The target is the bacterial DNA mismatch repair protein Vsr.

Target sequence: MDAAVRERFRRQRRDGTQPETALRSELHRRGRRFRVQYPVPGLPRRRVDIAFTRHRVAVFVDGCFWHGCPDHFVPPIRNRDWWLAKIEANRLRDQDTDRVLRAAGWEPIRVWEHLAPGLMADVVERRLGQE

Starting binder sequence: MAEELFRELVRFFGSERSARRFLRDLRRVTGITLEMFLRFADDEDLDNFFDLADEVKENRGGSRRDTDRLYDRFLRRFR

This is the structural model for those sequences.
């Protein structure tokens, strides 16, 4: 694989995932303003996918495999114990991030990537309007 | 992006069948689909993925055990 191919895909990866991009577009179409890849207060290496800074709402778009989606997660046959431990570690990391966000006055919202973008946006807006 | 990467793998391996075999073996050995990988990979993970493709191509005709070790090694680097 030549270097130009490698760099093209590195750049495309940094632009965000398809489900995340679709949710951003739908929220933007609905007239919402937000920040992307916003640093978690107190955890600068962790990022919020979509942040509503005025509302203090932190949205994460969770991938079905890496976050153990109950509807779509199928553990691999090979390396099963390794993958289950990795997914559990991801769940504990998510819980820690949510705890830190709540302590800073933010509400974390996790939406599964398998939801249609309109449904994801509905979940998000419901939390924005609960005041 | 997954579609674009699949097309590059087809060019690289020389056939759609070989590219699909590579991705099937990746899922079989590591549990990762291409789409899941691309969602969570950083720049180093992408370089390791392309190195894996190079190694698998160079190991054509090797034993299944030796080929599977390439995928296992890739999995251990993917953090």
């Amino acid at each position: 694989m030549d270097a130009a191919v490698r760099e093209r895909f590195r750049r495309q990866r940094r632009d965000g995932t398809q489900p995340e991009t679709a949710l951003r577009s739908e929220l933007h179409r609905r007239g919402r303003r937000f920040r992307v890849q916003y640093p978690v207060p107190g955890l600068p290496r962790r990022r919020v996918d979509i942040a509503f800074t005025r509302h203090r709402v932190a949205v994460f778009v969770d991938g079905c495999f890496w976050h153990g989606c109950p509807d779509h997660f199928v553990p691999p046959i090979r390396n099963r114990d390794w993958w289950l431990a990795k997914i559990e570690a991801n769940r504990l990391r998510d819980q820690d991030t949510d705890r830190v966000l709540r302590a800073a006055g933010w509400e974390p919202i996790r939406v599964w990537e398998h939801l249609a973008p309109g449904l994801m946006a509905d979940v998000v807006e419901r939390r924005l309007g609960q005041e | 992006m997954a579609e674009e990467l699949f097309r590059e793998l087809v060019r690289f391996f020389g056939s759609e069948r070989s590219a699909r075999r590579f991705l099937r073996d990746l899922r079989r050995v590591t549990g990762i689909t291409l789409e899941m990988f691309l969602r969570f990979a950083d720049d180093e993970d992408l370089d390791n993925f392309f190195d894996l493709a190079d190694e698998v191509k160079e190991n054509r005709g090797g034993s299944r055990r030796d080929t599977d070790r390439l995928y296992d090694r890739f999995l251990r680097r993917f953090r």

All structures and binding outcomes here were estimated by computation, and none has been measured.

## Trial 1: F50Y

F50Y appeared to impair predicted binding to the target. The mutation added a hydroxyl to an aromatic ring in the binder's fourth helix. Neither version could be placed on the target with confidence, so there were no reliable contacts to explain the result. The starting design remained the current lead.

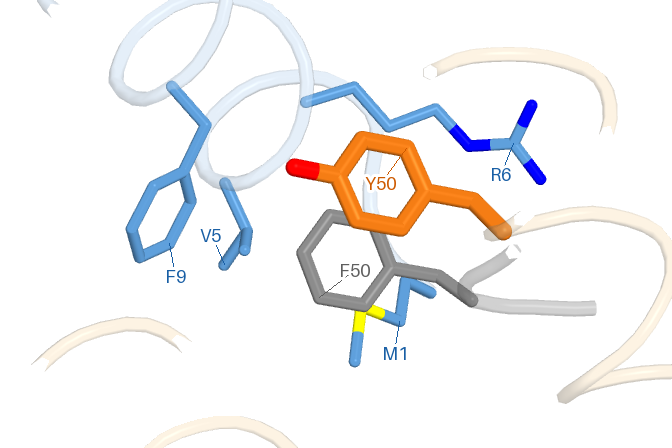
F50Y near target M1, V5, R6 and F9, with the old side chain in gray, the new one in orange and the target's residues in blue. Throughout, dashed lines are the polar contacts of just the one model drawn; some don't hold up in repeat predictions, and the text doesn't count them.

## Trial 2: F40R

With F40R made, modelled binding to the target was improved. While the binder's third helix carried F40, its position on the target had been uncertain. The new R40 lay against target W66, though it also brought a positive charge close to target K86.

Arginine's flat guanidinium group and long stem both suit a tryptophan ring, and that pairing may have outweighed the repulsion from the lysine. Without a trustworthy earlier pose to compare, this was only a tentative reading. The F40R binder became the current lead.

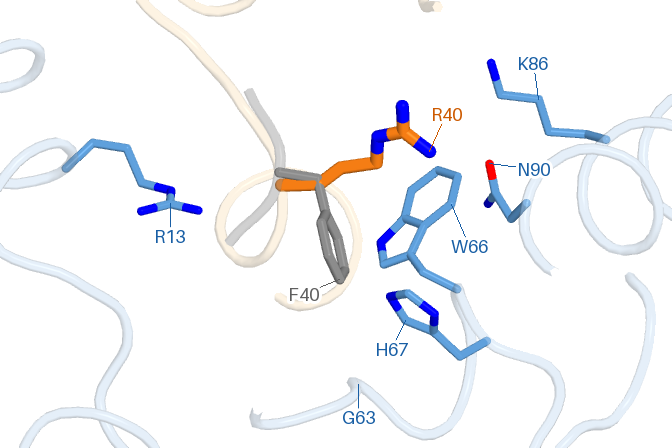
F40R with target R13, G63, W66, H67, K86 and N90.

## Trial 3: L75A

As I read the prediction, L75A was a loss for binding. In the current lead, L75 reached from the binder's fifth helix to rest against target N79 and W82. With alanine there, the model no longer settled on a convincing arrangement of the complex.

Alanine suits a helix well, but its methyl group cannot cover a tryptophan as leucine does. That nonpolar contact had probably helped to anchor the binder, and L75 was kept.

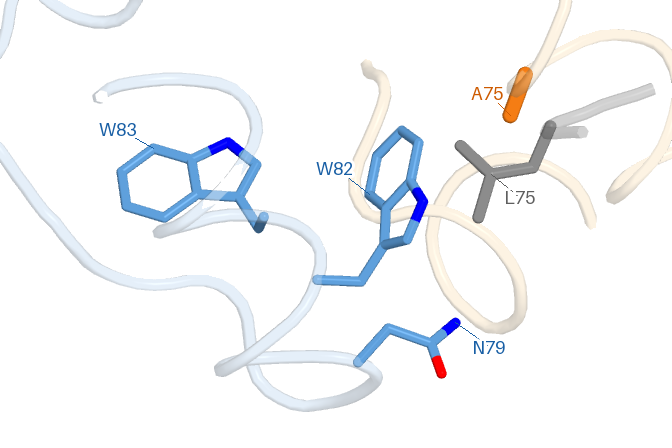
L75A with target N79, W82 and W83.

## Trial 4: F78L

In comparison to the current lead, the binder carrying F78L showed a large gain in predicted affinity. This position sat in the loop at the binder's C-terminal end. F78 had leaned on target W66, whereas L78 lay against target W82. Nearby, binder R76 gained a hydrogen bond to target N79.

The side chain stayed hydrophobic but changed partners. A smaller, branched group may have let the end of the binder settle more closely against the target helix bearing W82, so shape probably mattered more than bulk. F78L joined F40R in the current lead.

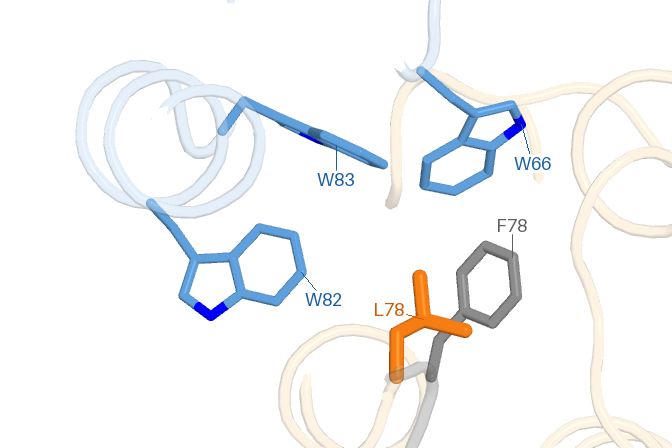
F78L with target W66, W82 and W83.

## Trial 5: A41N

With A41N in place, the modelled binder plausibly bound the target about the same. In the loop between the binder's third and fourth helices, A41 had made a backbone hydrogen bond with target R13. N41 only grazed target R13, R14 and Q37. Elsewhere, binder L46 picked up contact with target F9 and binder L78 with target W66, while binder R40 lost a hydrogen bond to target N90.

The new amide found no firm partner, and the scattered gains and losses may simply have cancelled. The mutation was not carried forward.

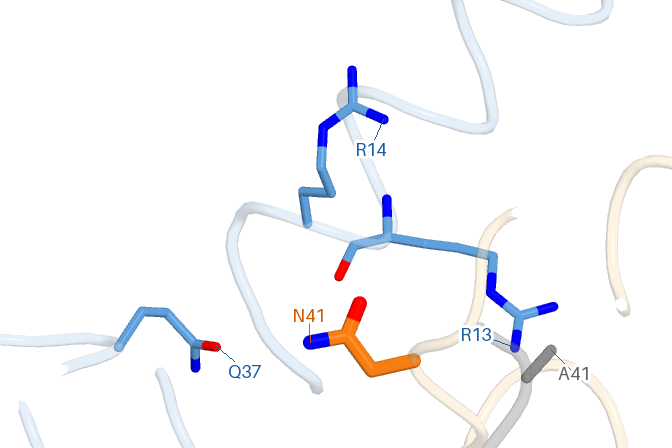
A41N with target R13, R14 and Q37, the old binder laid onto the new pose.

## Trial 6: D47Q

Predicted affinity following D47Q turned out far lower. D47, in the binder's fourth helix, had formed a salt bridge with target R10. Q47 hydrogen-bonded to target R6 and R10 instead, and the neighboring binder L46 lost its contact with R10.

Glutamine can accept hydrogen bonds from arginine, but it offers no opposite charge. On this arginine-rich target helix, neutral hydrogen bonds seemed a poor replacement for an ion pair, and the longer side chain may also have disturbed the local fit. D47 stayed.

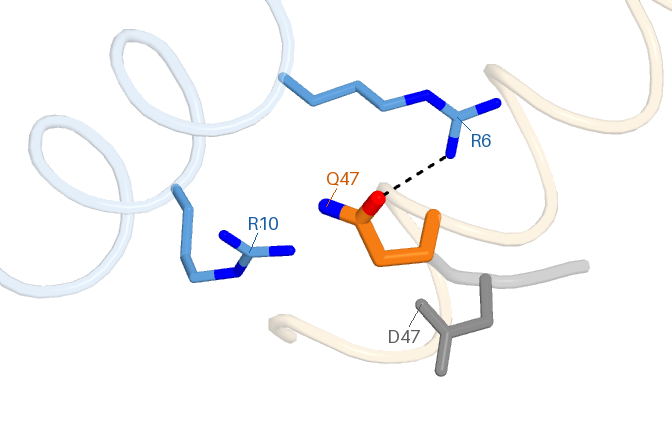
D47Q with target R6 and R10.

## Trial 7: L5F

L5F appeared to weaken binding in the model. From the binder's first helix, L5 had nestled against target R8, F9 and Q12. F5 retained only the contact with F9, while binder L78, far along the chain, gained one with target W66.

Pairing two phenylalanines can look attractive, but a rigid, flat ring needs the right room and angle. Leucine probably followed this surface better, including the nonpolar stems of the target's polar residues. The current lead was unchanged.

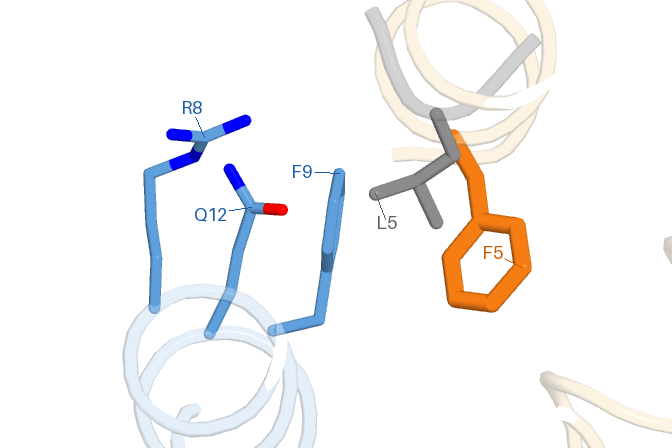
L5F with target R8, F9 and Q12.

## Trial 8: D72H

Once D72H was made, computed binding to the target was compromised. D72, in the binder's fifth helix, had been salt-bridged to R78 in a target loop. H72 merely brushed target N79, and the hydrogen bond between binder R76 and that same asparagine disappeared.

Histidine is mostly uncharged at neutral pH and cannot stand in for a carboxylate beside an arginine. Losing the ion pair likely loosened the binder's hold on this loop, so D72 was retained.

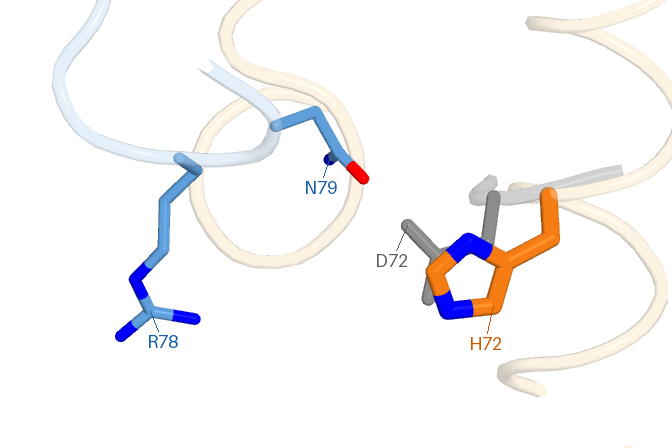
D72H with target R78 and N79.

## Trial 9: F49M

The way I saw it, F49M was a predicted setback for binding. F49, in the binder's fourth helix, had pressed against target F9, but M49 made no lasting contact with the target.

Methionine is hydrophobic too, yet it is slimmer and more flexible, and it lacks a broad aromatic face. The ring may have been needed to reach F9 or to brace the surrounding binder helices. The mutation was dropped.

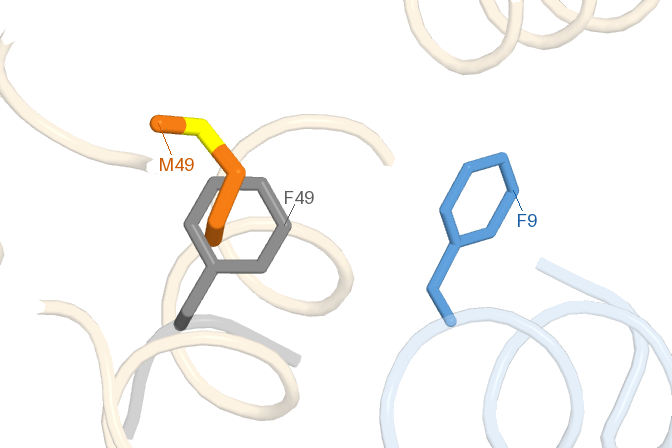
F49M with target F9.

## Trial 10: D47W

Compared with the current lead, the binder carrying D47W showed a loss of predicted affinity. The fourth-helix salt bridge from binder D47 to target R10 was gone, and W47 instead lay along target R6 and made a backbone hydrogen bond with it. Binder D43 formed its own salt bridge with R10, and binder L46 gained contact with target F9.

Tryptophan can stack with arginine, but these new contacts apparently did not repay the loss of the carboxylate. The recruitment of D43 may explain why the penalty was milder than with glutamine. D47 was kept.

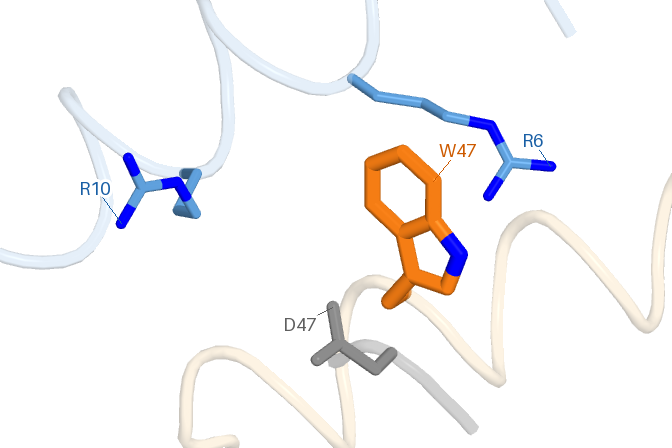
D47W with target R6 and R10.

## Trial 11: D47L

With D47L in place, the binder plausibly bound worse, according to the prediction. L47 still touched target R10, but through nonpolar packing in place of the aspartate's salt bridge. Once again, binder D43 paired with R10.

An amide, an aromatic ring and an aliphatic side chain had now all fared worse than aspartate. The simplest inference was that this position needed a negative charge facing the target's arginines, and that a neighboring acid could compensate only in part. The current lead stood.

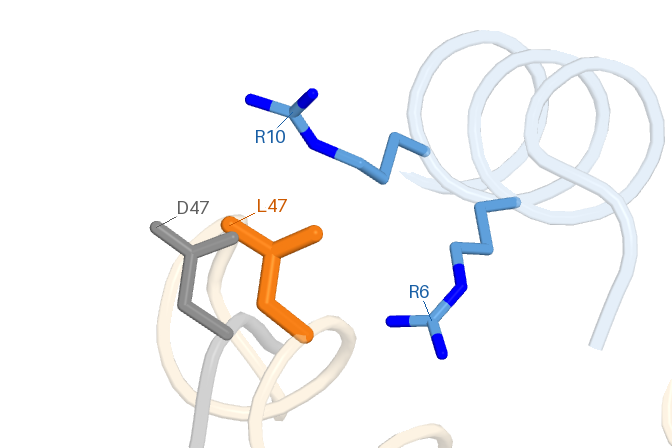
D47L with target R6 and R10.

## Trial 12: I32L

Computed affinity following I32L came out lower. In the loop between the binder's second and third helices, I32 had fitted against an aromatic cluster made of target F65, W66 and W83. L32 kept the tryptophans but lost F65.

Isoleucine and leucine are isomers, with isoleucine branching closer to the backbone. Since size and hydrophobicity hardly changed, the position of that branch probably decided whether the side chain could meet the whole cluster. I32 stayed.

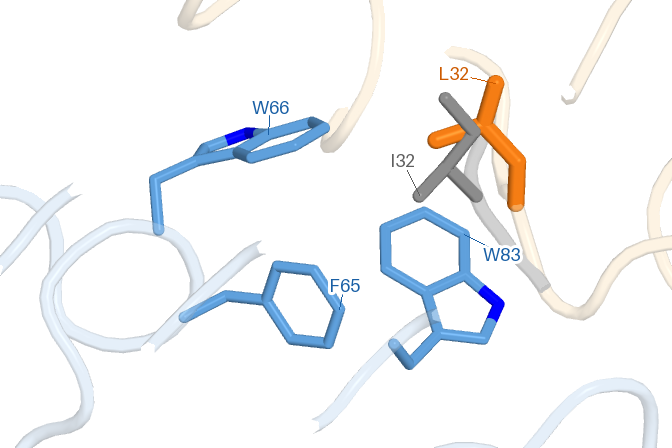
I32L with target F65, W66 and W83.

## Trial 13: L9E

L9E appeared to have essentially no effect on predicted binding. L9, in the binder's first helix, had touched target F9, and E9 did so as well.

Glutamate's methylene groups can provide some nonpolar contact while its charged tip points toward water, which may be why so large a chemical change was tolerated. With no advantage to show, it was not adopted.

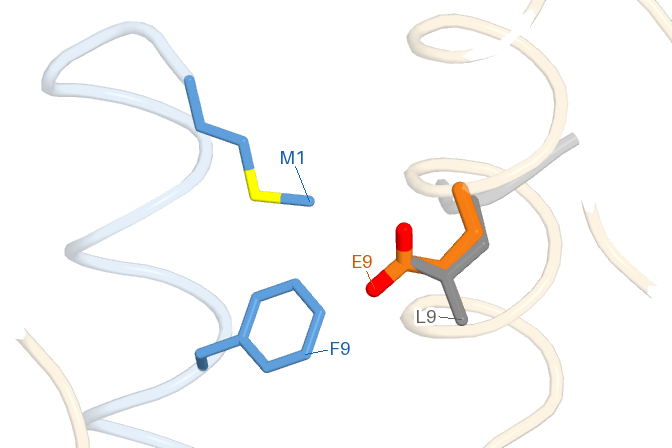
L9E with target M1 and F9.

## Trial 14: M1Y

With M1Y made, modelled binding was severely compromised. At the binder's N-terminus, M1 had rested against target Q12. Y1 kept that contact and extended to target R13.

The contacts did not explain the drop, and they were a reminder that touching more of the target need not mean a better fit. The binder kept its methionine.

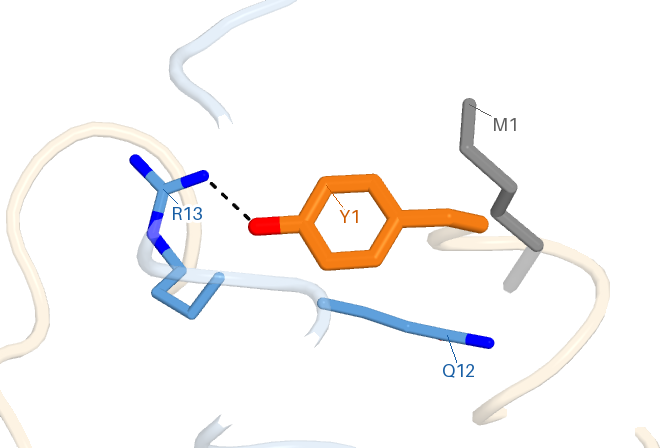
M1Y with target Q12 and R13.

## Trial 15: R27E

On my reading of the model, R27E was a gain for binding. Neither R27 nor E27, in the binder's second helix, held any persistent contact with the target, so no direct interaction accounted for it.

The mutation did turn a positive charge into a negative one on a binder facing many target arginines. Longer-range attraction could have helped, as could a steadier binder fold, but both were conjectures. R27E joined F40R and F78L in the current lead.

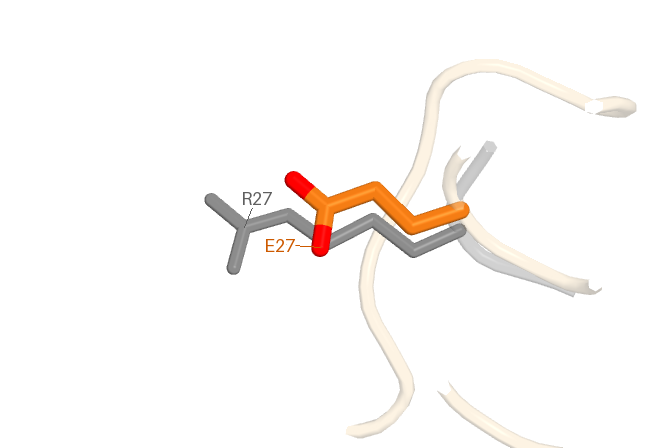
R27E, with no target residue close enough to be drawn.

## Trial 16: I32L

Against the current lead, which now included R27E, the binder carrying I32L showed a loss of predicted affinity. As before, leucine in this binder loop kept target W66 and W83 but gave up the contact that isoleucine made with target F65. Binder M36 gained contact with W83, while binder L78 lost it and binder D43 came away from target R14.

Seeing F65 lost in both backgrounds strengthened the inference that the aromatic cluster preferred isoleucine's shape. The mutation was set aside.

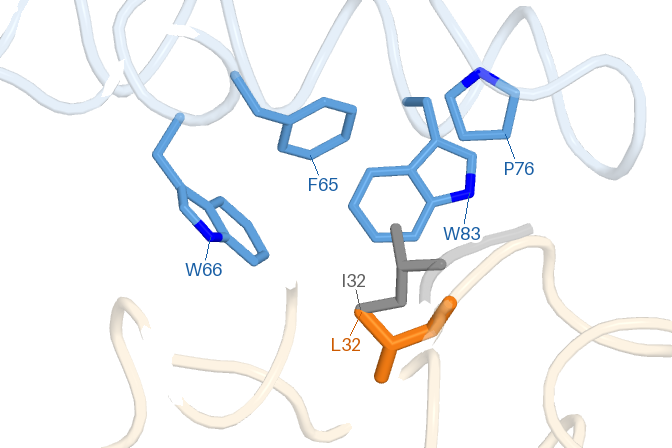
I32L with target F65, W66, P76 and W83.

## The final design and what Vsr favors

The best design overall carried R27E + F40R + F78L. It was predicted to bind far better than the starting design, and its interface was modelled with confidence.

Final binder sequence: MAEELFRELVRFFGSERSARRFLRDLERVTGITLEMFLRRADDEDLDNFFDLADEVKENRGGSRRDTDRLYDRFLRRLR

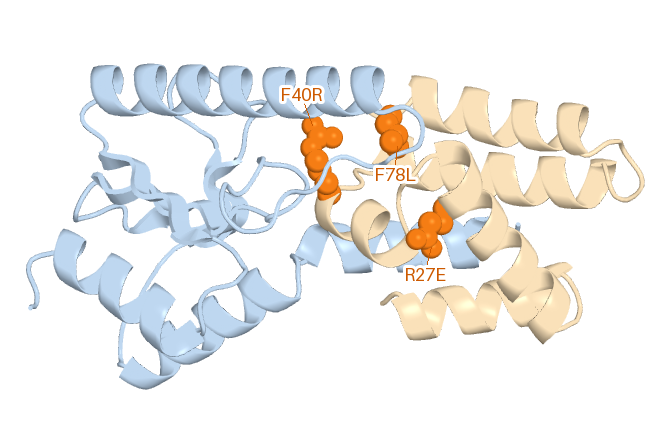
The whole final complex, with the target in pale blue, the binder in pale orange and the side chains that differ from the start as orange spheres.

The predictions favored well-fitted aliphatic side chains against the target's F65, W66, W82 and W83. Binder I32 met F65, W66 and W83, while binder L75 and L78 covered W82 and W83. Beside them, arginine was preferred to phenylalanine at binder position 40, where it lay against target W66 and hydrogen-bonded to target N90 despite the nearby target K86.

Along the target's first helix, the predictions favored acids opposite the arginines. Binder D47 had the strongest support and ended up bridging target R6 and R10. Binder E8, D43, D51 and D54 also formed salt bridges there, and binder R39 paired with target E113, though none of these positions was varied. Target F9 was covered by binder residues including M1, L5 and F50. Binder F49 and D72 were also worth keeping, although their earlier contacts were not evident in the final model, and glutamate was preferred to arginine at binder position 27 without touching the target.

The changes to avoid, by these predictions, were removing the negative charge at binder position 47 or 72, shrinking L75 to alanine, swapping I32 for leucine or F49 for methionine, and placing the larger aromatic rings tried at positions 1, 5 and 78. Overall, the models favored a binder that matched Vsr's arginines with negative charge and its aromatic residues with close fit rather than added bulk.